The target was a sensor histidine kinase from Francisella hispaniensis, possibly a single domain of that protein.

Target sequence: MIENKYPDNSLILKYFDDIEYLFSQISNYNKKCNKKVEATKTDIVNFVECLCEDYEVYDCVNFSSSIEEGIVYIQIKEMKRAFSNIINNAIKYAGCVDIFISRKEYIEVTFTDTGPGIKKTDLNKIWQPFFRSDVARNSDIPGTGLGLCIVKKIFEANNVQVFIENNKPCGLKVTAKFKVQT

Starting minibinder sequence: SKEERIKEYEEMKAQYESYMRQFAEAQEQLSQAENREEKEEIMSQIQQILQGLEELLEAVLELLQQ

All structures and outcomes described here were computational predictions, not laboratory measurements.

The first round introduced Y19N/R36E/E40P/L56I into the starting design, the initial reference. Binder Tyr19 had rested against target Phe16 and Leu56 against target Ile19, while Glu40 grazed target Tyr6 and Arg36 had no stable partner. For this binder, the combination was predicted to hinder binding, and the variant could not be placed reliably on the target. A proline in the second helix may have disturbed its backbone, although the four effects could not be separated.

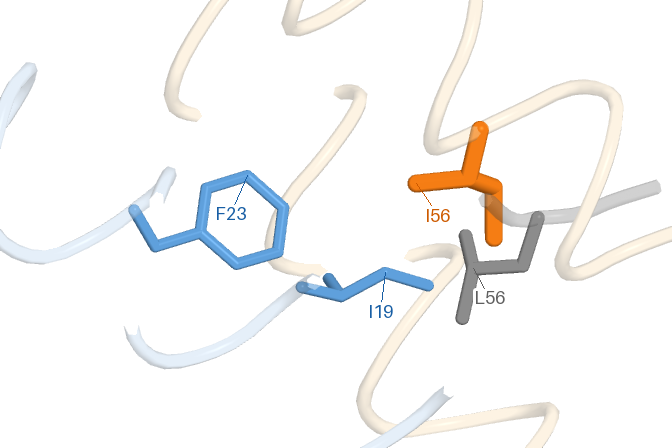
L56I is shown with target Ile19 and Phe23, with the old side chain in gray, the new one in orange and target residues in blue. Only one of the repeated predictions is pictured each time, with dashes for its possible hydrogen bonds; the text follows the consensus of the predictions, so the two can differ.

Round two tested L64Y near the end of the second helix, where leucine had contacted target Gln25 and Ile26. The variant was predicted to bind better and became the reference. Tyr64 kept both partners and added target Leu22 and Lys153, suggesting that the larger ring covered surface beyond the reach of leucine. Elsewhere, binder Leu57 gained target Thr144 and Leu61 gained target Leu146, while Leu53 lost target Ile19.

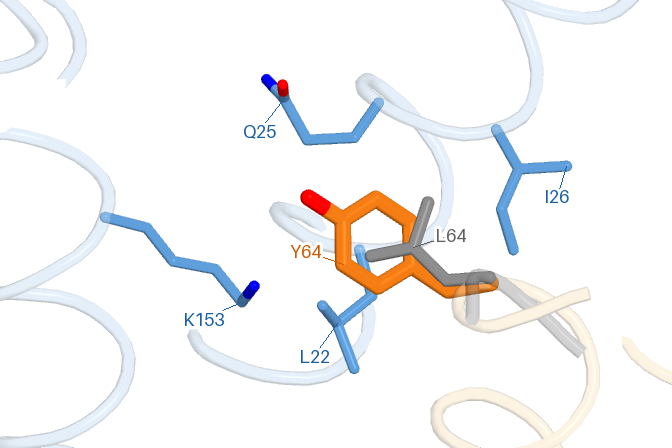
L64Y is shown with target Leu22, Gln25, Ile26 and Lys153.

Round three applied M12N/E54Q/Y64K. Binder Met12 had lain against target Phe23, Glu54 against target Tyr15, and Tyr64 against the patch just described. The mutant was expected to bind far less avidly than the reference, and its position on the target was uncertain. Asparagine offered less nonpolar surface than methionine, and lysine would have brought a positive charge near target Lys153. Either could have contributed.

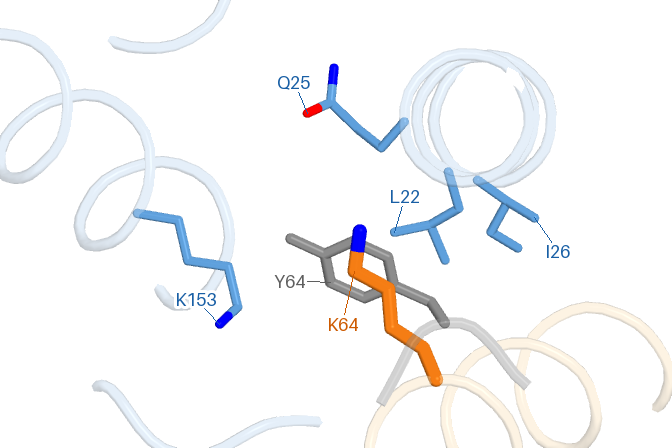
Y64K is shown with target Leu22, Gln25, Ile26 and Lys153, with the variant laid onto the reference pose.

In round four, L57Y replaced a binder leucine enclosed by target Tyr15, Asp18, Ile19, Phe130, Thr144 and Leu146. The substitution seemed, in the prediction, to hurt binding severely, and no dependable binding arrangement emerged. Leucine probably filled this largely hydrophobic pocket already, leaving little room for a rigid ring and its hydroxyl.

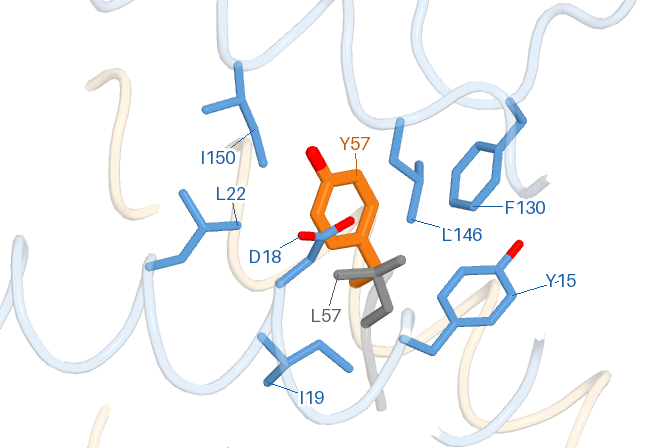
L57Y is shown with target Tyr15, Asp18, Ile19, Leu22, Phe130, Leu146 and Ile150.

Round five combined Q27M/I46L/L57S. Besides Leu57 in its pocket, it altered binder Gln27, which had brushed target Asn9, and Ile46, which had brushed target Pro7 and Ile12. The predicted outcome for engagement of the target was a loss. Met27 and Leu46 made firmer contact with those same neighbors, but Ser57 retained only target Tyr15, Ile19 and Phe130, and binder Leu61 lost target Leu146. The small, polar serine probably left the pocket underfilled, outweighing the contacts gained elsewhere.

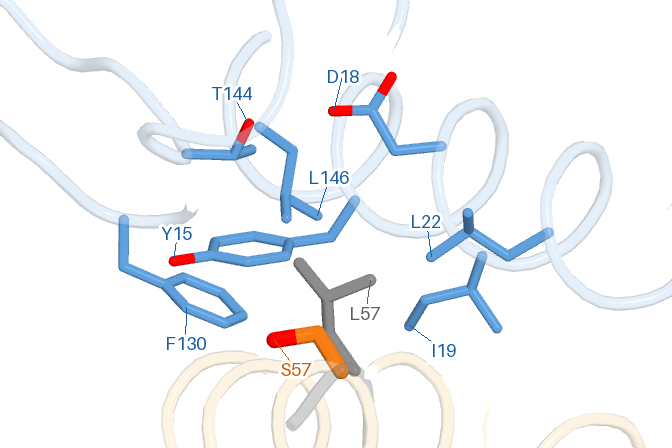
L57S is shown with target Tyr15, Asp18, Ile19, Leu22, Phe130, Thr144 and Leu146.

Round six introduced Y19H/L53N/E54P. Binder Tyr19 had touched target Phe16, Glu54 had touched target Tyr15, and Leu53 had touched both. This form was predicted to grip the target much less tightly and had no well-defined pose. Plausible causes included a polar asparagine facing two aromatic rings and a mid-helix proline, which cannot donate a backbone hydrogen bond.

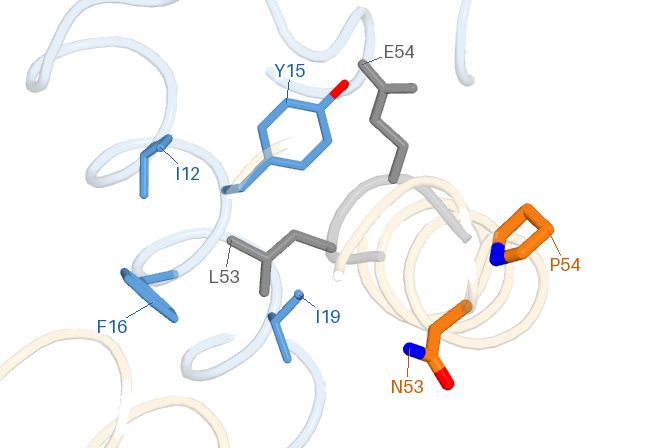
L53N/E54P is shown with target Ile12, Tyr15, Phe16 and Ile19, with the variant laid onto the reference pose.

Round seven made the substitutions R5N/L57D/L63M. Binder Arg5 had been in marginal contact with target Asn30, Leu57 had occupied its pocket, and Leu63 had leaned on target Ile26. For this binder, the set was predicted to hinder binding greatly, leaving the complex unresolved. Aspartate was the likeliest cause, though not an isolated one, since it would have buried a negative charge among hydrophobic residues and beside target Asp18.

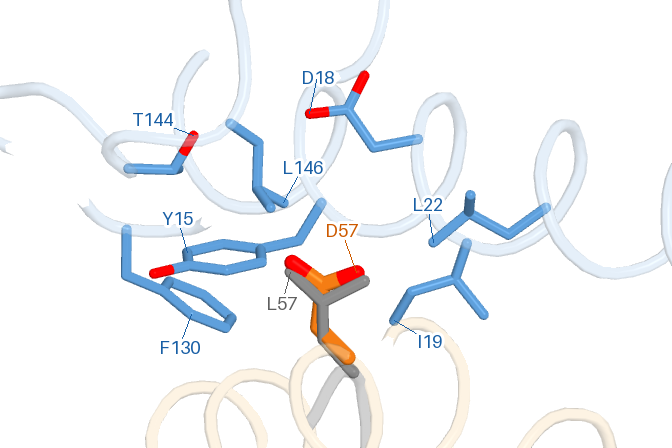
L57D is shown with target Tyr15, Asp18, Ile19, Leu22, Phe130, Thr144 and Leu146.

Round eight tested M20E/L53Q/L57W/L61Y. Binder Met20 and Leu53 had both met target Phe16, with Leu53 also meeting Tyr15. Leu57 had filled its pocket, and Leu61 had contacted target Leu22, Pro129, Phe130 and Leu146. The variant was predicted to bind far worse and was dropped. Its contacts could not be assigned with confidence, but tryptophan may have overcrowded position 57, as tyrosine apparently had, while two polar side chains would have suited target Phe16 poorly.

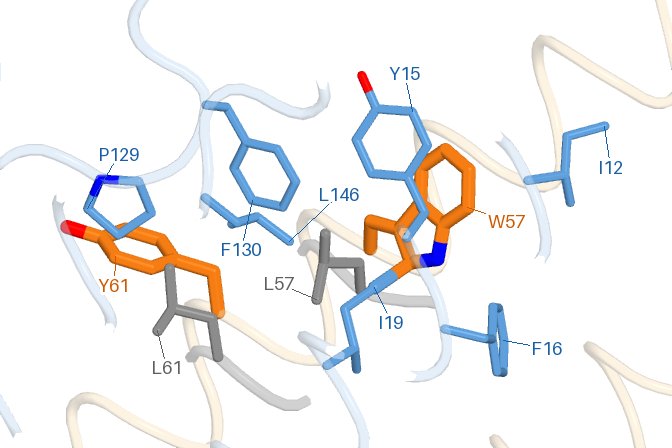
L57W/L61Y is shown with target Ile12, Tyr15, Phe16, Ile19, Pro129, Phe130 and Leu146.

Round nine examined Y9R in the first helix, where the binder tyrosine had lain across target Phe23 and Ile26. The mutant was expected to bind much less avidly than the reference, and no convincing complex was obtained. A flexible, charged arginine was probably a poor replacement for a flat ring on this nonpolar patch.

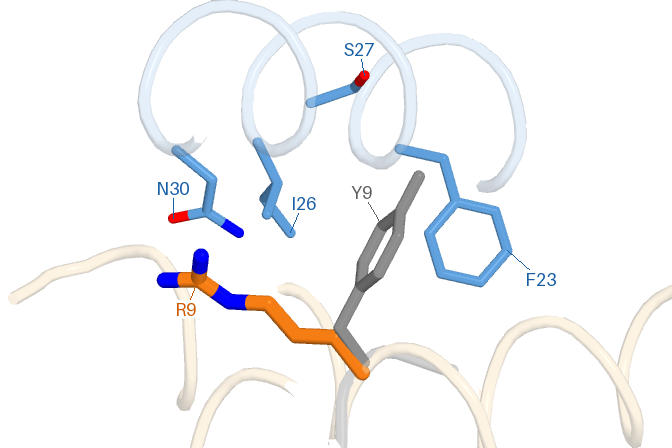
Y9R is shown with target Phe23, Ile26, Ser27 and Asn30, with the variant laid onto the reference pose.

Round ten brought together Y19I/Q27L/Q65M. Binder Tyr19 had contacted target Phe16, whereas Gln27 and Gln65 had only skimmed target Asn9 and Pro129, respectively. As modelled, the substitutions seemed to hurt binding badly, and the binder's placement became unreliable. The modest contacts of the original residues did not explain so large an effect.

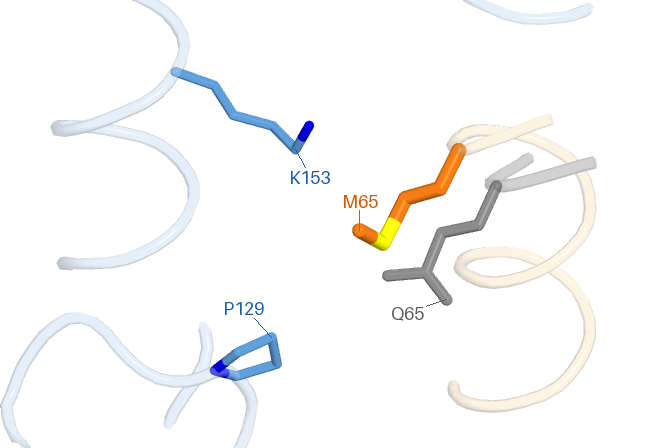
Q65M is shown with target Pro129 and Lys153.

In round eleven, F23I replaced the binder phenylalanine that had sat against target Ile12 and Phe16. The computed outcome for target engagement was a large loss, with no trustworthy pose. Because isoleucine is also hydrophobic, the position appeared to need the reach or flat face of a ring. Isoleucine's branching close to the backbone may also have fitted the helix less well.

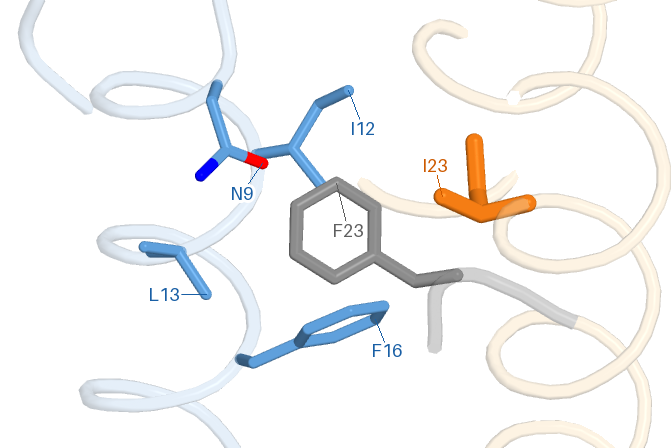
F23I is shown with target Asn9, Ile12, Leu13 and Phe16.

Round twelve tested Q47T at a binder position that had contacted target Pro7 in the reference. This form was predicted to grip the target less tightly. Thr47 still touched Pro7, so the contacts offered no explanation, although threonine's lower helix propensity was a possible factor.

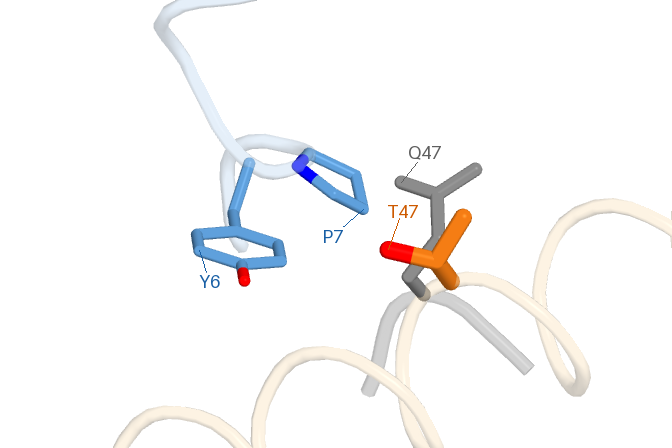
Q47T is shown with target Tyr6 and Pro7.

Round thirteen introduced I46H/V60F/Y64F. Binder Ile46 had lightly touched target Pro7 and Ile12, Val60 had nestled against target Leu22 and Phe23, and Tyr64 had covered target Leu22, Gln25, Ile26 and Lys153. For this binder, the combination was predicted to hinder binding markedly, and the docking was indeterminate. Phenylalanine may have been too bulky for the valine site, but the histidine or the missing tyrosine hydroxyl could also have mattered.

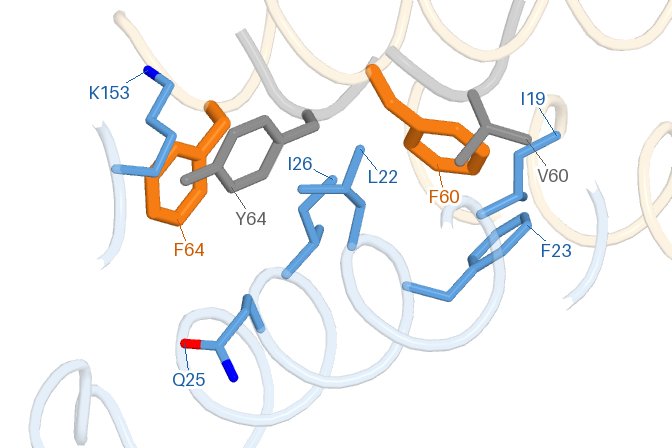
V60F/Y64F is shown with target Ile19, Leu22, Phe23, Gln25, Ile26 and Lys153.

Round fourteen applied F23Y to the binder ring adjoining target Ile12 and Phe16. The variant was predicted to bind better and was kept as the reference. Tyr23 preserved both contacts and added a hydrogen bond to target Asn9. Taken with the isoleucine result, this suggested that the ring supplied the packing while a hydroxyl could exploit the polar edge of the site.

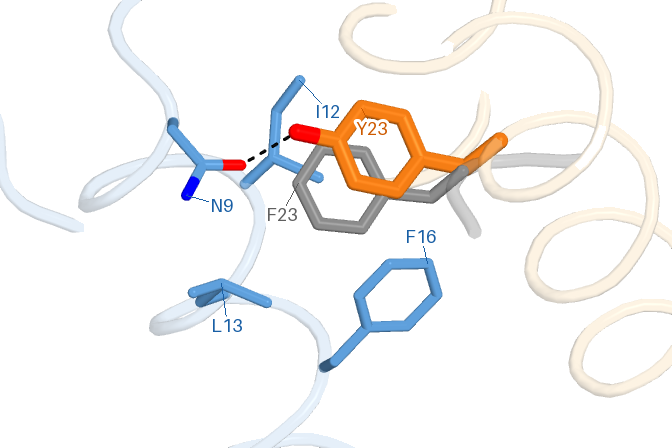
F23Y is shown with target Asn9, Ile12, Leu13 and Phe16.

Round fifteen combined Y9F/Y19L/I46L/E58R. In the reference, binder Tyr9 had contacted target Phe23 and Ile26, Tyr19 had only grazed target Phe16, Ile46 had met target Pro7, and Glu58 had met target Phe130. The mutant was expected to bind more avidly than the reference, and all four substitutions were carried forward. Phe9, Leu19 and Arg58 kept their predecessors' partners, while Leu46 lightly touched target Pro7 and Ile12. Binder Lys13 gained target Phe23, and Leu50 lost target Ile12. These small shifts did not account for the gain, though they showed that position 9 could do without its hydroxyl.

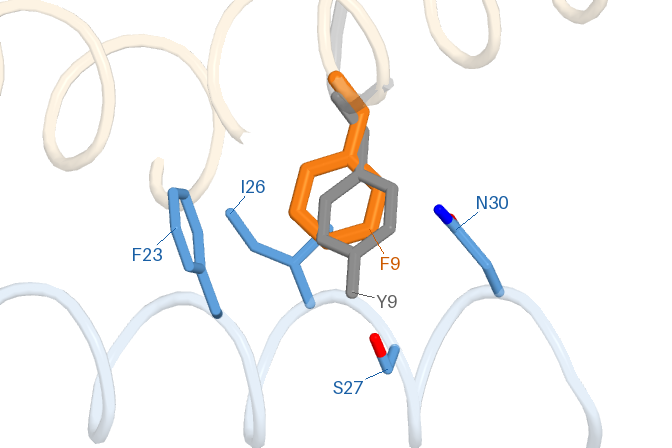
Y9F is shown with target Phe23, Ile26, Ser27 and Asn30.

Round sixteen tested R5H/I49V/L61W. Neither binder Arg5 nor Ile49 had held a persistent target contact in the reference, while Leu61 had touched target Leu22, Pro129, Phe130 and Leu146. This form was predicted to grip the target more tightly and became the reference. Trp61 retained those partners and extended to target Cys149 and Lys153, His5 formed a hydrogen bond with target Asn30, and Val49 stayed clear of the interface. Binder Leu30 also gained target Tyr6, and Leu50 recovered target Ile12. The broad indole and the new hydrogen bond were both plausible contributors, but neither was tested alone.

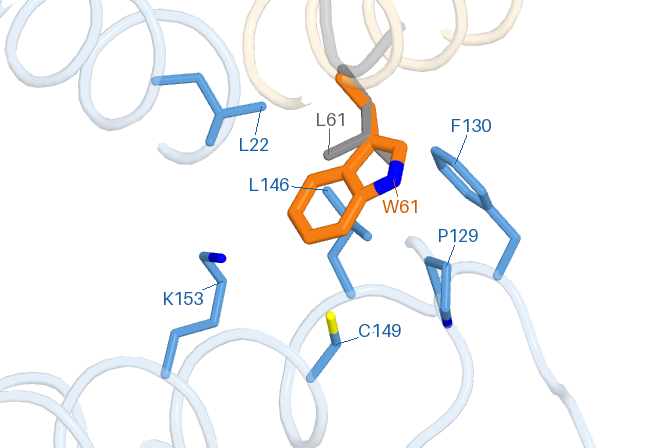
L61W is shown with target Leu22, Pro129, Phe130, Leu146, Cys149 and Lys153.

This variant was the best design overall. It carried R5H/Y9F/Y19L/F23Y/I46L/I49V/E58R/L61W/L64Y, had a confidently modelled interface and was predicted to bind far better than the starting design.

Final minibinder sequence: SKEEHIKEFEEMKAQYESLMRQYAEAQEQLSQAENREEKEEIMSQLQQVLQGLEELLRAVWELYQQ

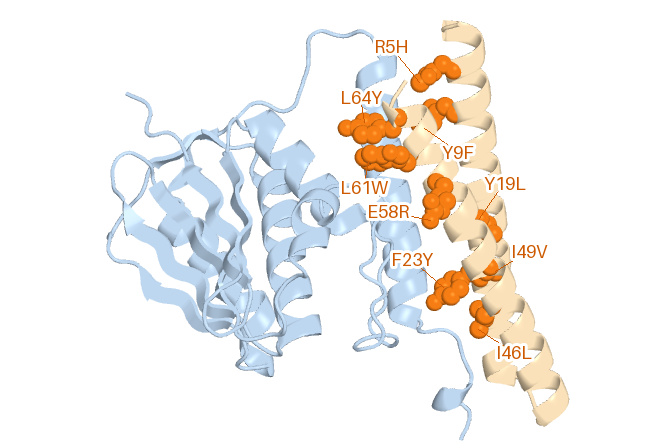
The whole final complex is shown with the target in pale blue, the binder in pale orange and the side chains that differ from the start as orange spheres.

Overall, the predictions favored two binder helices covering the target's hydrophobic face from Ile12 to Ile26, with the second also reaching target Phe130 and Leu146. Binder position 57 was best served by leucine, as every larger, smaller or charged replacement tried appeared in a design with weaker predicted binding. Nonpolar Met12, Met20, Leu50, Leu53 and Val60, together with Tyr16, lined the rest of the binder's core contact surface. Rings were favored around it: an aromatic at binder position 9 against target Phe23 and Ile26, tyrosine at 23 within reach of target Asn9, and tyrosine at 64 near target Leu22 and Lys153. Tryptophan at 61 and histidine at 5 were supported only as part of a combination. The predictions argued against losing the ring at 9 or 23 and against crowding position 57. Less directly, they also disfavored bulk at 60, polar or charged side chains facing the hydrophobic patches, and proline within the helices.